Side-chain swaps in a nanobody against a bacterial pseudouridine synthase

The starting design was a 119-residue nanobody set against a helical surface of a bacterial pseudouridine synthase, or possibly one domain of it. No binding was measured: all structures and outcomes here are computed predictions.

Target sequence: MPHIRFRAVRPQDVAVLSEILTPKLAELTEAPVDYFTYEYIQTEFYKNGQIASGDPFIEVHWFDRGQECQDKVAKEITSRVKELIGDKDIVVYFFDLKKSAYYENGNHFG

Starting nanobody: EVQLVESGGGVVQPGGSLRLSCAASGSIFNVVARAWYRQAPGKQRELVALITSNGYIYSADSVKGRFTISRVNAKDTVYLQMNSLRPEDTALYYCYMLQLRRGRFVAYWGQGTLVTVSS

Here is the predicted structure of the unmutated complex.
């Protein structure tokens, strides 16, 4: 169920990340490997009225697994992204989904 | 269209070494990554090692320090050097290529080469 969205990361790099992140993230979260979804989001950044470069901004939408697990997941994502695309300021932000608000095929998980 | 042909599989004793090769032919352009996957009986296929077009290398924790992926640009060939082989490395090993074609990612798979580690 973890849904990972990438802004300011090239689609070819998202493709590679979907392969190399899943084994370790599945281990860290104790979730099946087929629960992980990776999404490329094309984003334009602006500064002073002009298109500007942006640093990678990565969102993890999931059901909360506590701070210790969250820290390990954030470090893993950050490490692999830096290894792949170089030294940039990597942001990883977590969205704690409410189970009763999350519906698959019309049924919630709460 | 791309075709991938693996070679170098076989039977080896624990602690031994093998070198797998994967030759690519056809329309080889815009290659994003090359990789080796393996699948043991009754298990899911797993990524073993990956190399990107710009030289980034990933290896799974289970093989780190024992297996090395490499490529020879002039031959469109990737290799997997497997050292200190263990019985749990027994699997069908697949060559993999990810190609960017007209804005779409296309994955190619070889037919697999069998590696058996047993005494």

Numbering runs sequentially along each chain, not by an antibody convention. In the binder's CDR2, Y56 rested against target I20, E83 and L84 and hydrogen-bonded to E83, Y58 lay against target I20 and R80, and T52 met target V16. V32 in CDR1 touched target Q12, while F105 in CDR3 covered target P11, Q12 and A15.

The framework also took part. Binder Y37 hydrogen-bonded to target E19, and L47 leaned on target E19 and I20. Binder D61 formed a salt bridge with target K24 but sat near the like-charged target E27, as binder K64 did near target R80. Each trial made swaps in the binder and was compared with the parent, the best design up to that point.

In trial 1, the Y56N/Y58R variant was predicted to lose much of its affinity. It had no reliable placement on the target, so new contacts could not be read. Both aromatic rings over target I20 were gone, and the arginine may have been repelled by target R80.

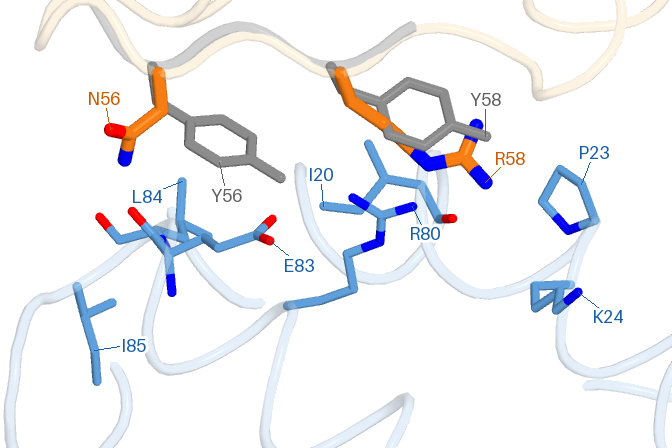
Y56N/Y58R laid onto the parent's pose near target I20, R80, E83 and L84, with old side chains gray, new ones orange and target residues blue. Each close-up shows one of several predicted models, with close polar atoms joined by dashes; the text goes by what most predictions agree on, which may be fewer bonds.

In trial 2, Y56N/Y58W gave far looser predicted binding than the parent. Again the complex was uncertain. Position 58 stayed aromatic, but the short, polar asparagine probably could not replace tyrosine's cover of target I20 and L84 or its reach to E83.

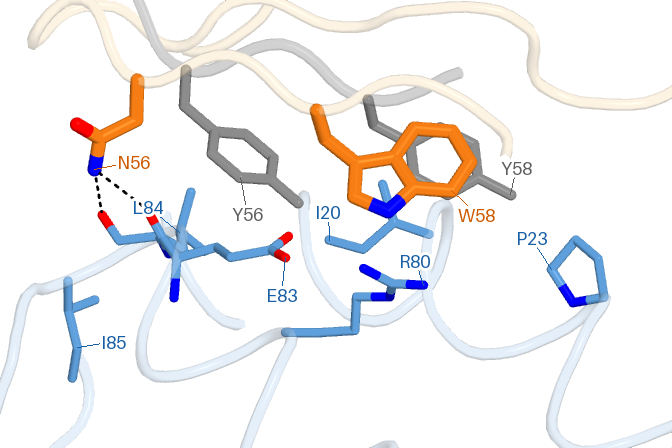
Y56N/Y58W beside target I20, P23, R80, E83 and L84.

In trial 3, A33S/F105R was very harmful to predicted binding. No dependable pose emerged. Binder A33 had only grazed target V16, so the likelier cause was putting a charge where F105 had covered nonpolar target P11 and A15.

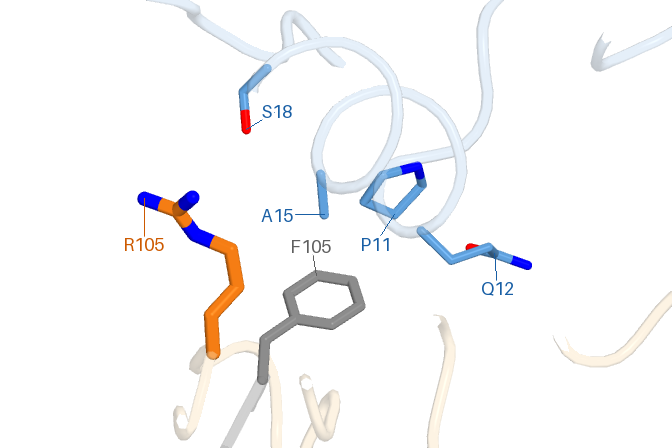
F105R near target P11, Q12, A15 and S18.

In trial 4, A33P/Y56P appeared unfavorable to binding in the model. Binder P33 sat more firmly on target V16 than alanine had, but P56 kept only target L84, giving up I20 and the hydrogen bond to E83. That loss plausibly outweighed the gain, and proline may also have strained either loop.

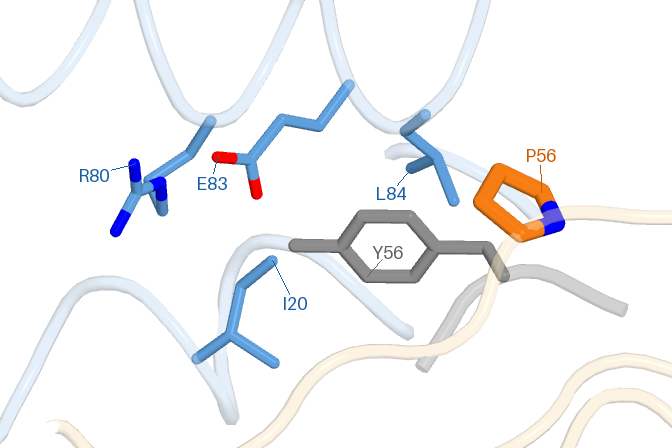
Y56P beside target I20, R80, E83 and L84.

In trial 5, Y56G/Y58Q sent predicted affinity sharply down. The nanobody found no settled position. Glycine has no side chain and glutamine is flexible and polar, so the greasy patch at target I20 and L84 presumably lost much of its cover.

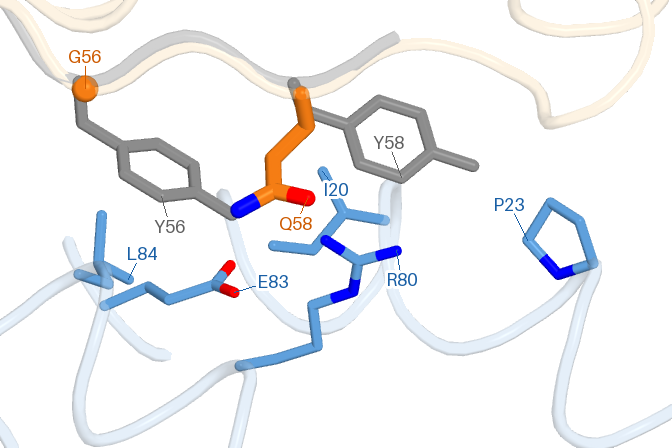
Y56G/Y58Q laid onto the parent's pose near target I20, R80, E83 and L84.

In trial 6, the T52Y/Y56H/Y96H variant was expected to bind far more weakly. Its placement was unreliable. Tyrosine at 52 may have crowded target V16, and histidine at 56 offered a smaller, more polar ring. Binder Y96, at the base of CDR3, had only brushed target E19.

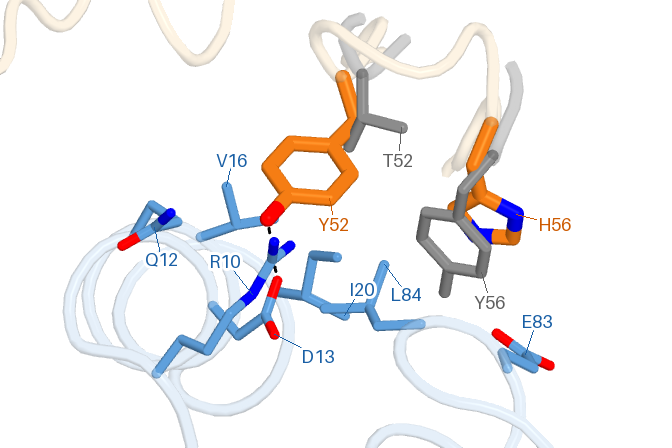
T52Y and Y56H near target Q12, V16, I20, E83 and L84.

In trial 7, L50I/Y56L/Y96F produced much looser computed binding. It too lacked a trustworthy pose. Binder L50 in CDR2 had lightly touched target V16, E19 and I20, and the swaps at 50 and 96 were conservative. Suspicion therefore fell on leucine at 56, which is hydrophobic but cannot hydrogen-bond to target E83.

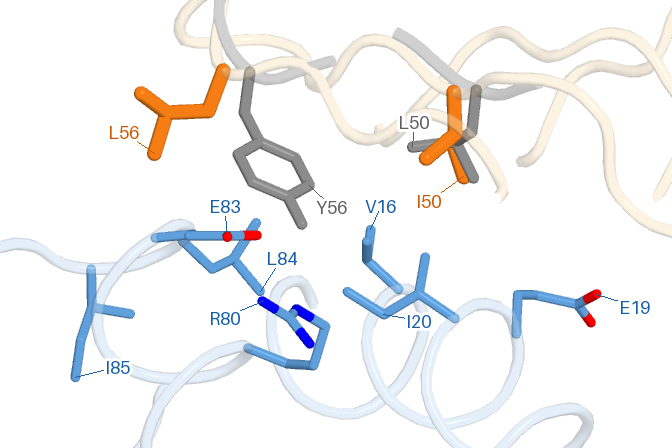
L50I and Y56L near target V16, E19, I20, E83 and L84.

In trial 8, N54P/Y58D/F105Y did heavy damage to predicted binding. No clear pose was found. Binder N54 had made no lasting contact, though proline could have bent CDR2. Aspartate might seem a partner for target R80, but it replaced a ring lying on nonpolar I20. The effect of the added hydroxyl at 105 could not be separated out.

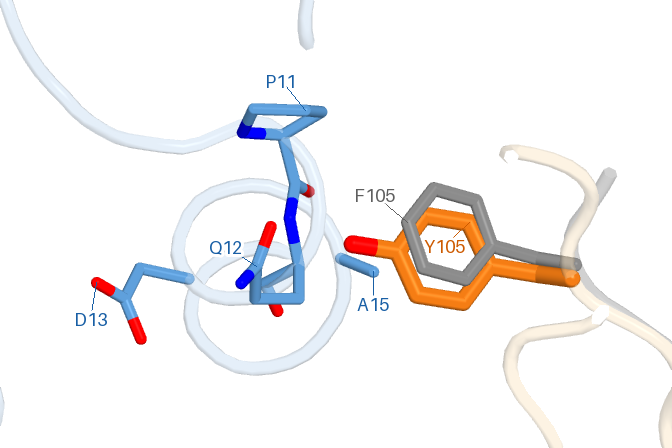
F105Y laid onto the parent's pose near target P11, Q12, D13 and A15.

In trial 9, L50F/Y58H/F105W looked strongly unfavorable in the prediction. With the complex again unresolved, the reasons were conjectural. Larger rings at 50 and 105 may have crowded target V16 and A15, while histidine offered target I20 less nonpolar surface.

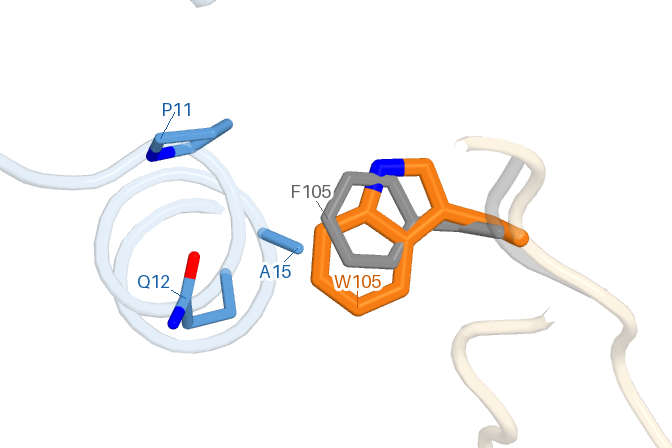
F105W laid onto the parent's pose near target P11, Q12 and A15.

In trial 10, A33Y/L100W moved predicted affinity up, and the variant became the parent. Binder Y33 pressed against target V16, which alanine had hardly reached. In CDR3, L100 had made no consistent contact, whereas W100 lay against target P11 and Q12, a surface well suited to a broad, flat ring. Together these gains apparently outweighed the loss of binder L47's contact with target I20.

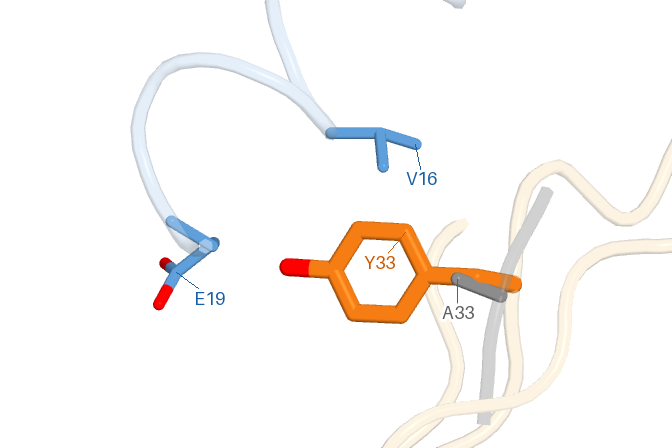
A33Y beside target V16 and E19.

In trial 11, the Y58H/F105I variant was predicted to lose affinity. Binder H58 kept target I20 but let go of R80, and I105 only skimmed target P11 and A15, losing Q12. Contact thinned at both positions, so neither swap could take the blame alone.

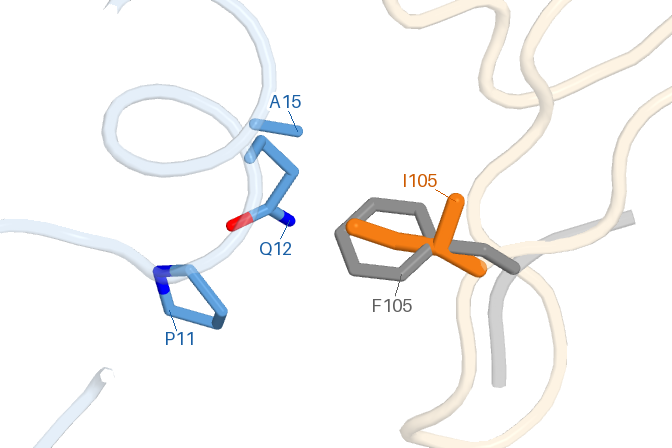
F105I near target P11, Q12 and A15.

In trial 12, V32Y/Y56W gave far weaker modelled binding than the parent. The pose became uncertain. Tyrosine may have been too large where binder V32 met target Q12. Tryptophan kept position 56 aromatic, but its different shape and lack of a hydroxyl may have spoiled the fit to target E83.

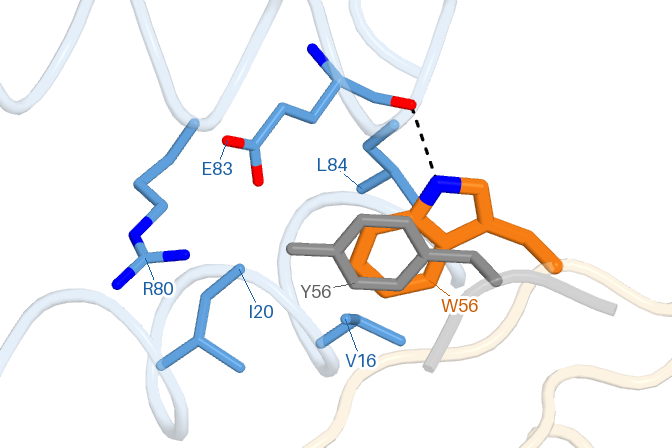
Y56W near target V16, I20, R80, E83 and L84.

In trial 13, Y33S/F105V was beneficial to predicted binding, and it was carried forward. Both side chains shrank: binder S33 only brushed target V16 and E19, and V105 kept just A15. Elsewhere, however, binder L47 regained target I20, Y96 settled against target E19, and L98 in CDR3 met target A15. Removing bulk may have let the surrounding surface seat more closely, with W100 already available to cover target P11 and Q12. Serine's success here also pointed to the arginine as the trouble in trial 3.

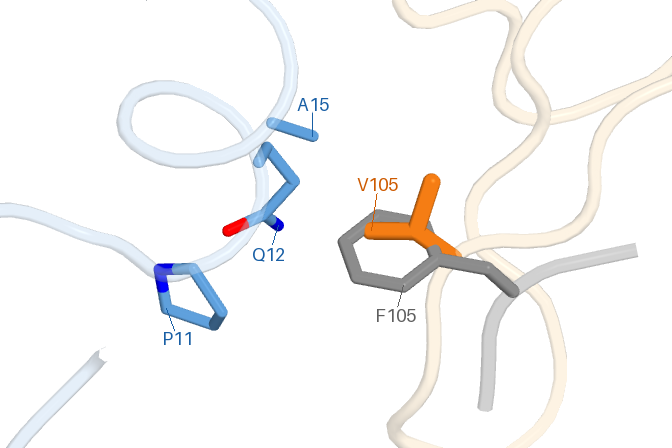
F105V near target P11, Q12 and A15.

In trial 14, V32I/L50V/Y58T appeared highly unfavorable to computed binding. Binder I32 still met target Q12, and V50 traded leucine's contact with target V16 for I20. Binder T58 kept target I20 and hydrogen-bonded to R80 instead of lying against it. These contacts did not readily explain so large a drop, although the smaller side chains at 50 and 58 may have buried less surface.

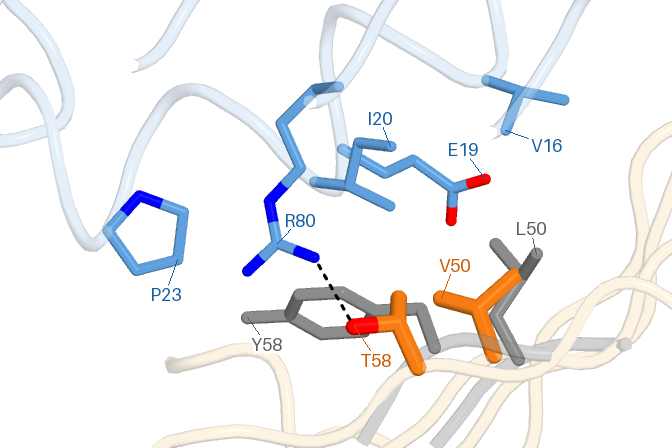
L50V and Y58T near target V16, E19, I20, P23 and R80.

In trial 15, R34M/Y58W/Y96F raised predicted affinity and gave the next parent. Binder W58 kept target I20 and exchanged R80 for P23, a nonpolar partner suited to its larger ring. Binder F96 stayed against target E19 without the hydrogen bond Y96 had made in the parent, and position 34 in CDR1 had no regular contact before or after. Binder L50 gained target E19, and binder K64 was no longer close to the like-charged target R80. No swap was isolated, but W58 and F96 were evidently tolerated, further implicating position 56 in trials 2 and 7.

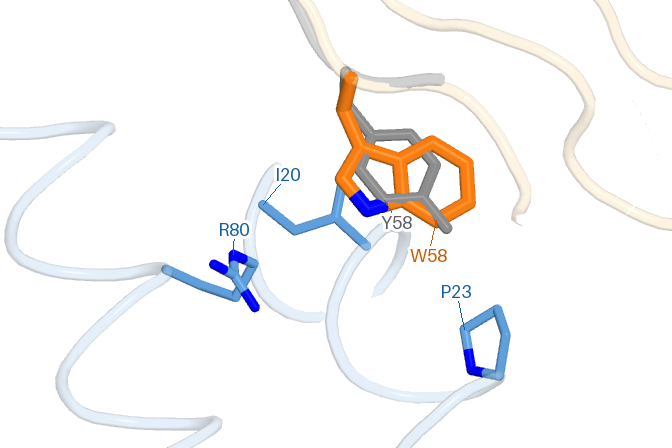
Y58W beside target I20, P23 and R80.

In trial 16, the I28T/S53D variant was predicted to keep about the parent's affinity, and the parent was retained. Neither position 28 in CDR1 nor 53 in CDR2 held a contact with the target before or after, which probably explains why added polarity and charge mattered so little.

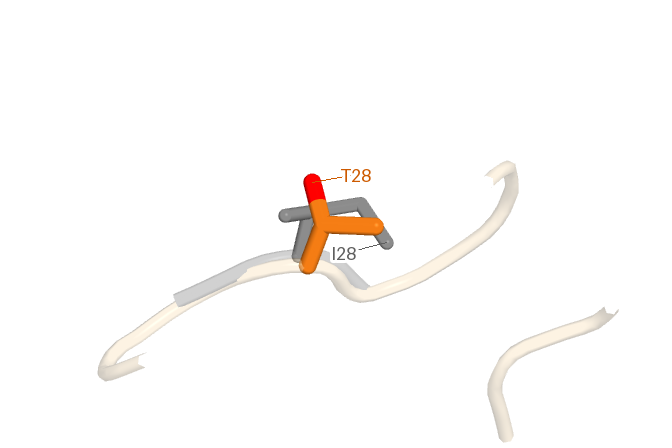
I28T, with no target residue near enough to be drawn.

The best design overall came from trial 15 and differed from the start by A33S/R34M/Y58W/Y96F/L100W/F105V. Its predicted binding was far better than the start's, and its interface was modelled with confidence.

Final nanobody: EVQLVESGGGVVQPGGSLRLSCAASGSIFNVVSMAWYRQAPGKQRELVALITSNGYIWSADSVKGRFTISRVNAKDTVYLQMNSLRPEDTALYYCFMLQWRRGRVVAYWGQGTLVTVSS

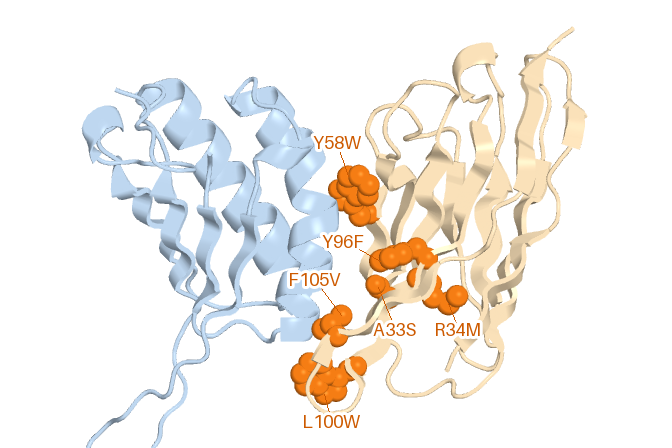
The whole final complex, with the target pale blue, the binder pale orange and the side chains that differ from the start as orange spheres.

The predictions favor a binder that covers the target's helical surface with nonpolar side chains and adds well-placed hydrogen bonds. Binder Y56 lay over target I20 and L84 while bonding to E83, and every variant that replaced it fared worse, though it was never changed alone. Position 58 did best with a large aromatic ring, tyrosine or tryptophan, over target I20. Around target V16 and E19, the favored arrangement combined binder L47, L50 and F96 with a hydrogen bond from Y37. Toward target P11, Q12 and A15, it paired the broad W100 with the more compact V32, L98 and V105, along with a small serine at nearby position 33.

The predictions argue against replacing Y56, putting small or polar side chains at 58, or placing arginine at 105. Extra bulk at 32, 50 and 52 also appeared only in losing variants. Since swaps always came in groups, these preferences are inferences, and they suggest choosing a side chain for how it lets its neighbors sit as well as for the contacts it makes itself.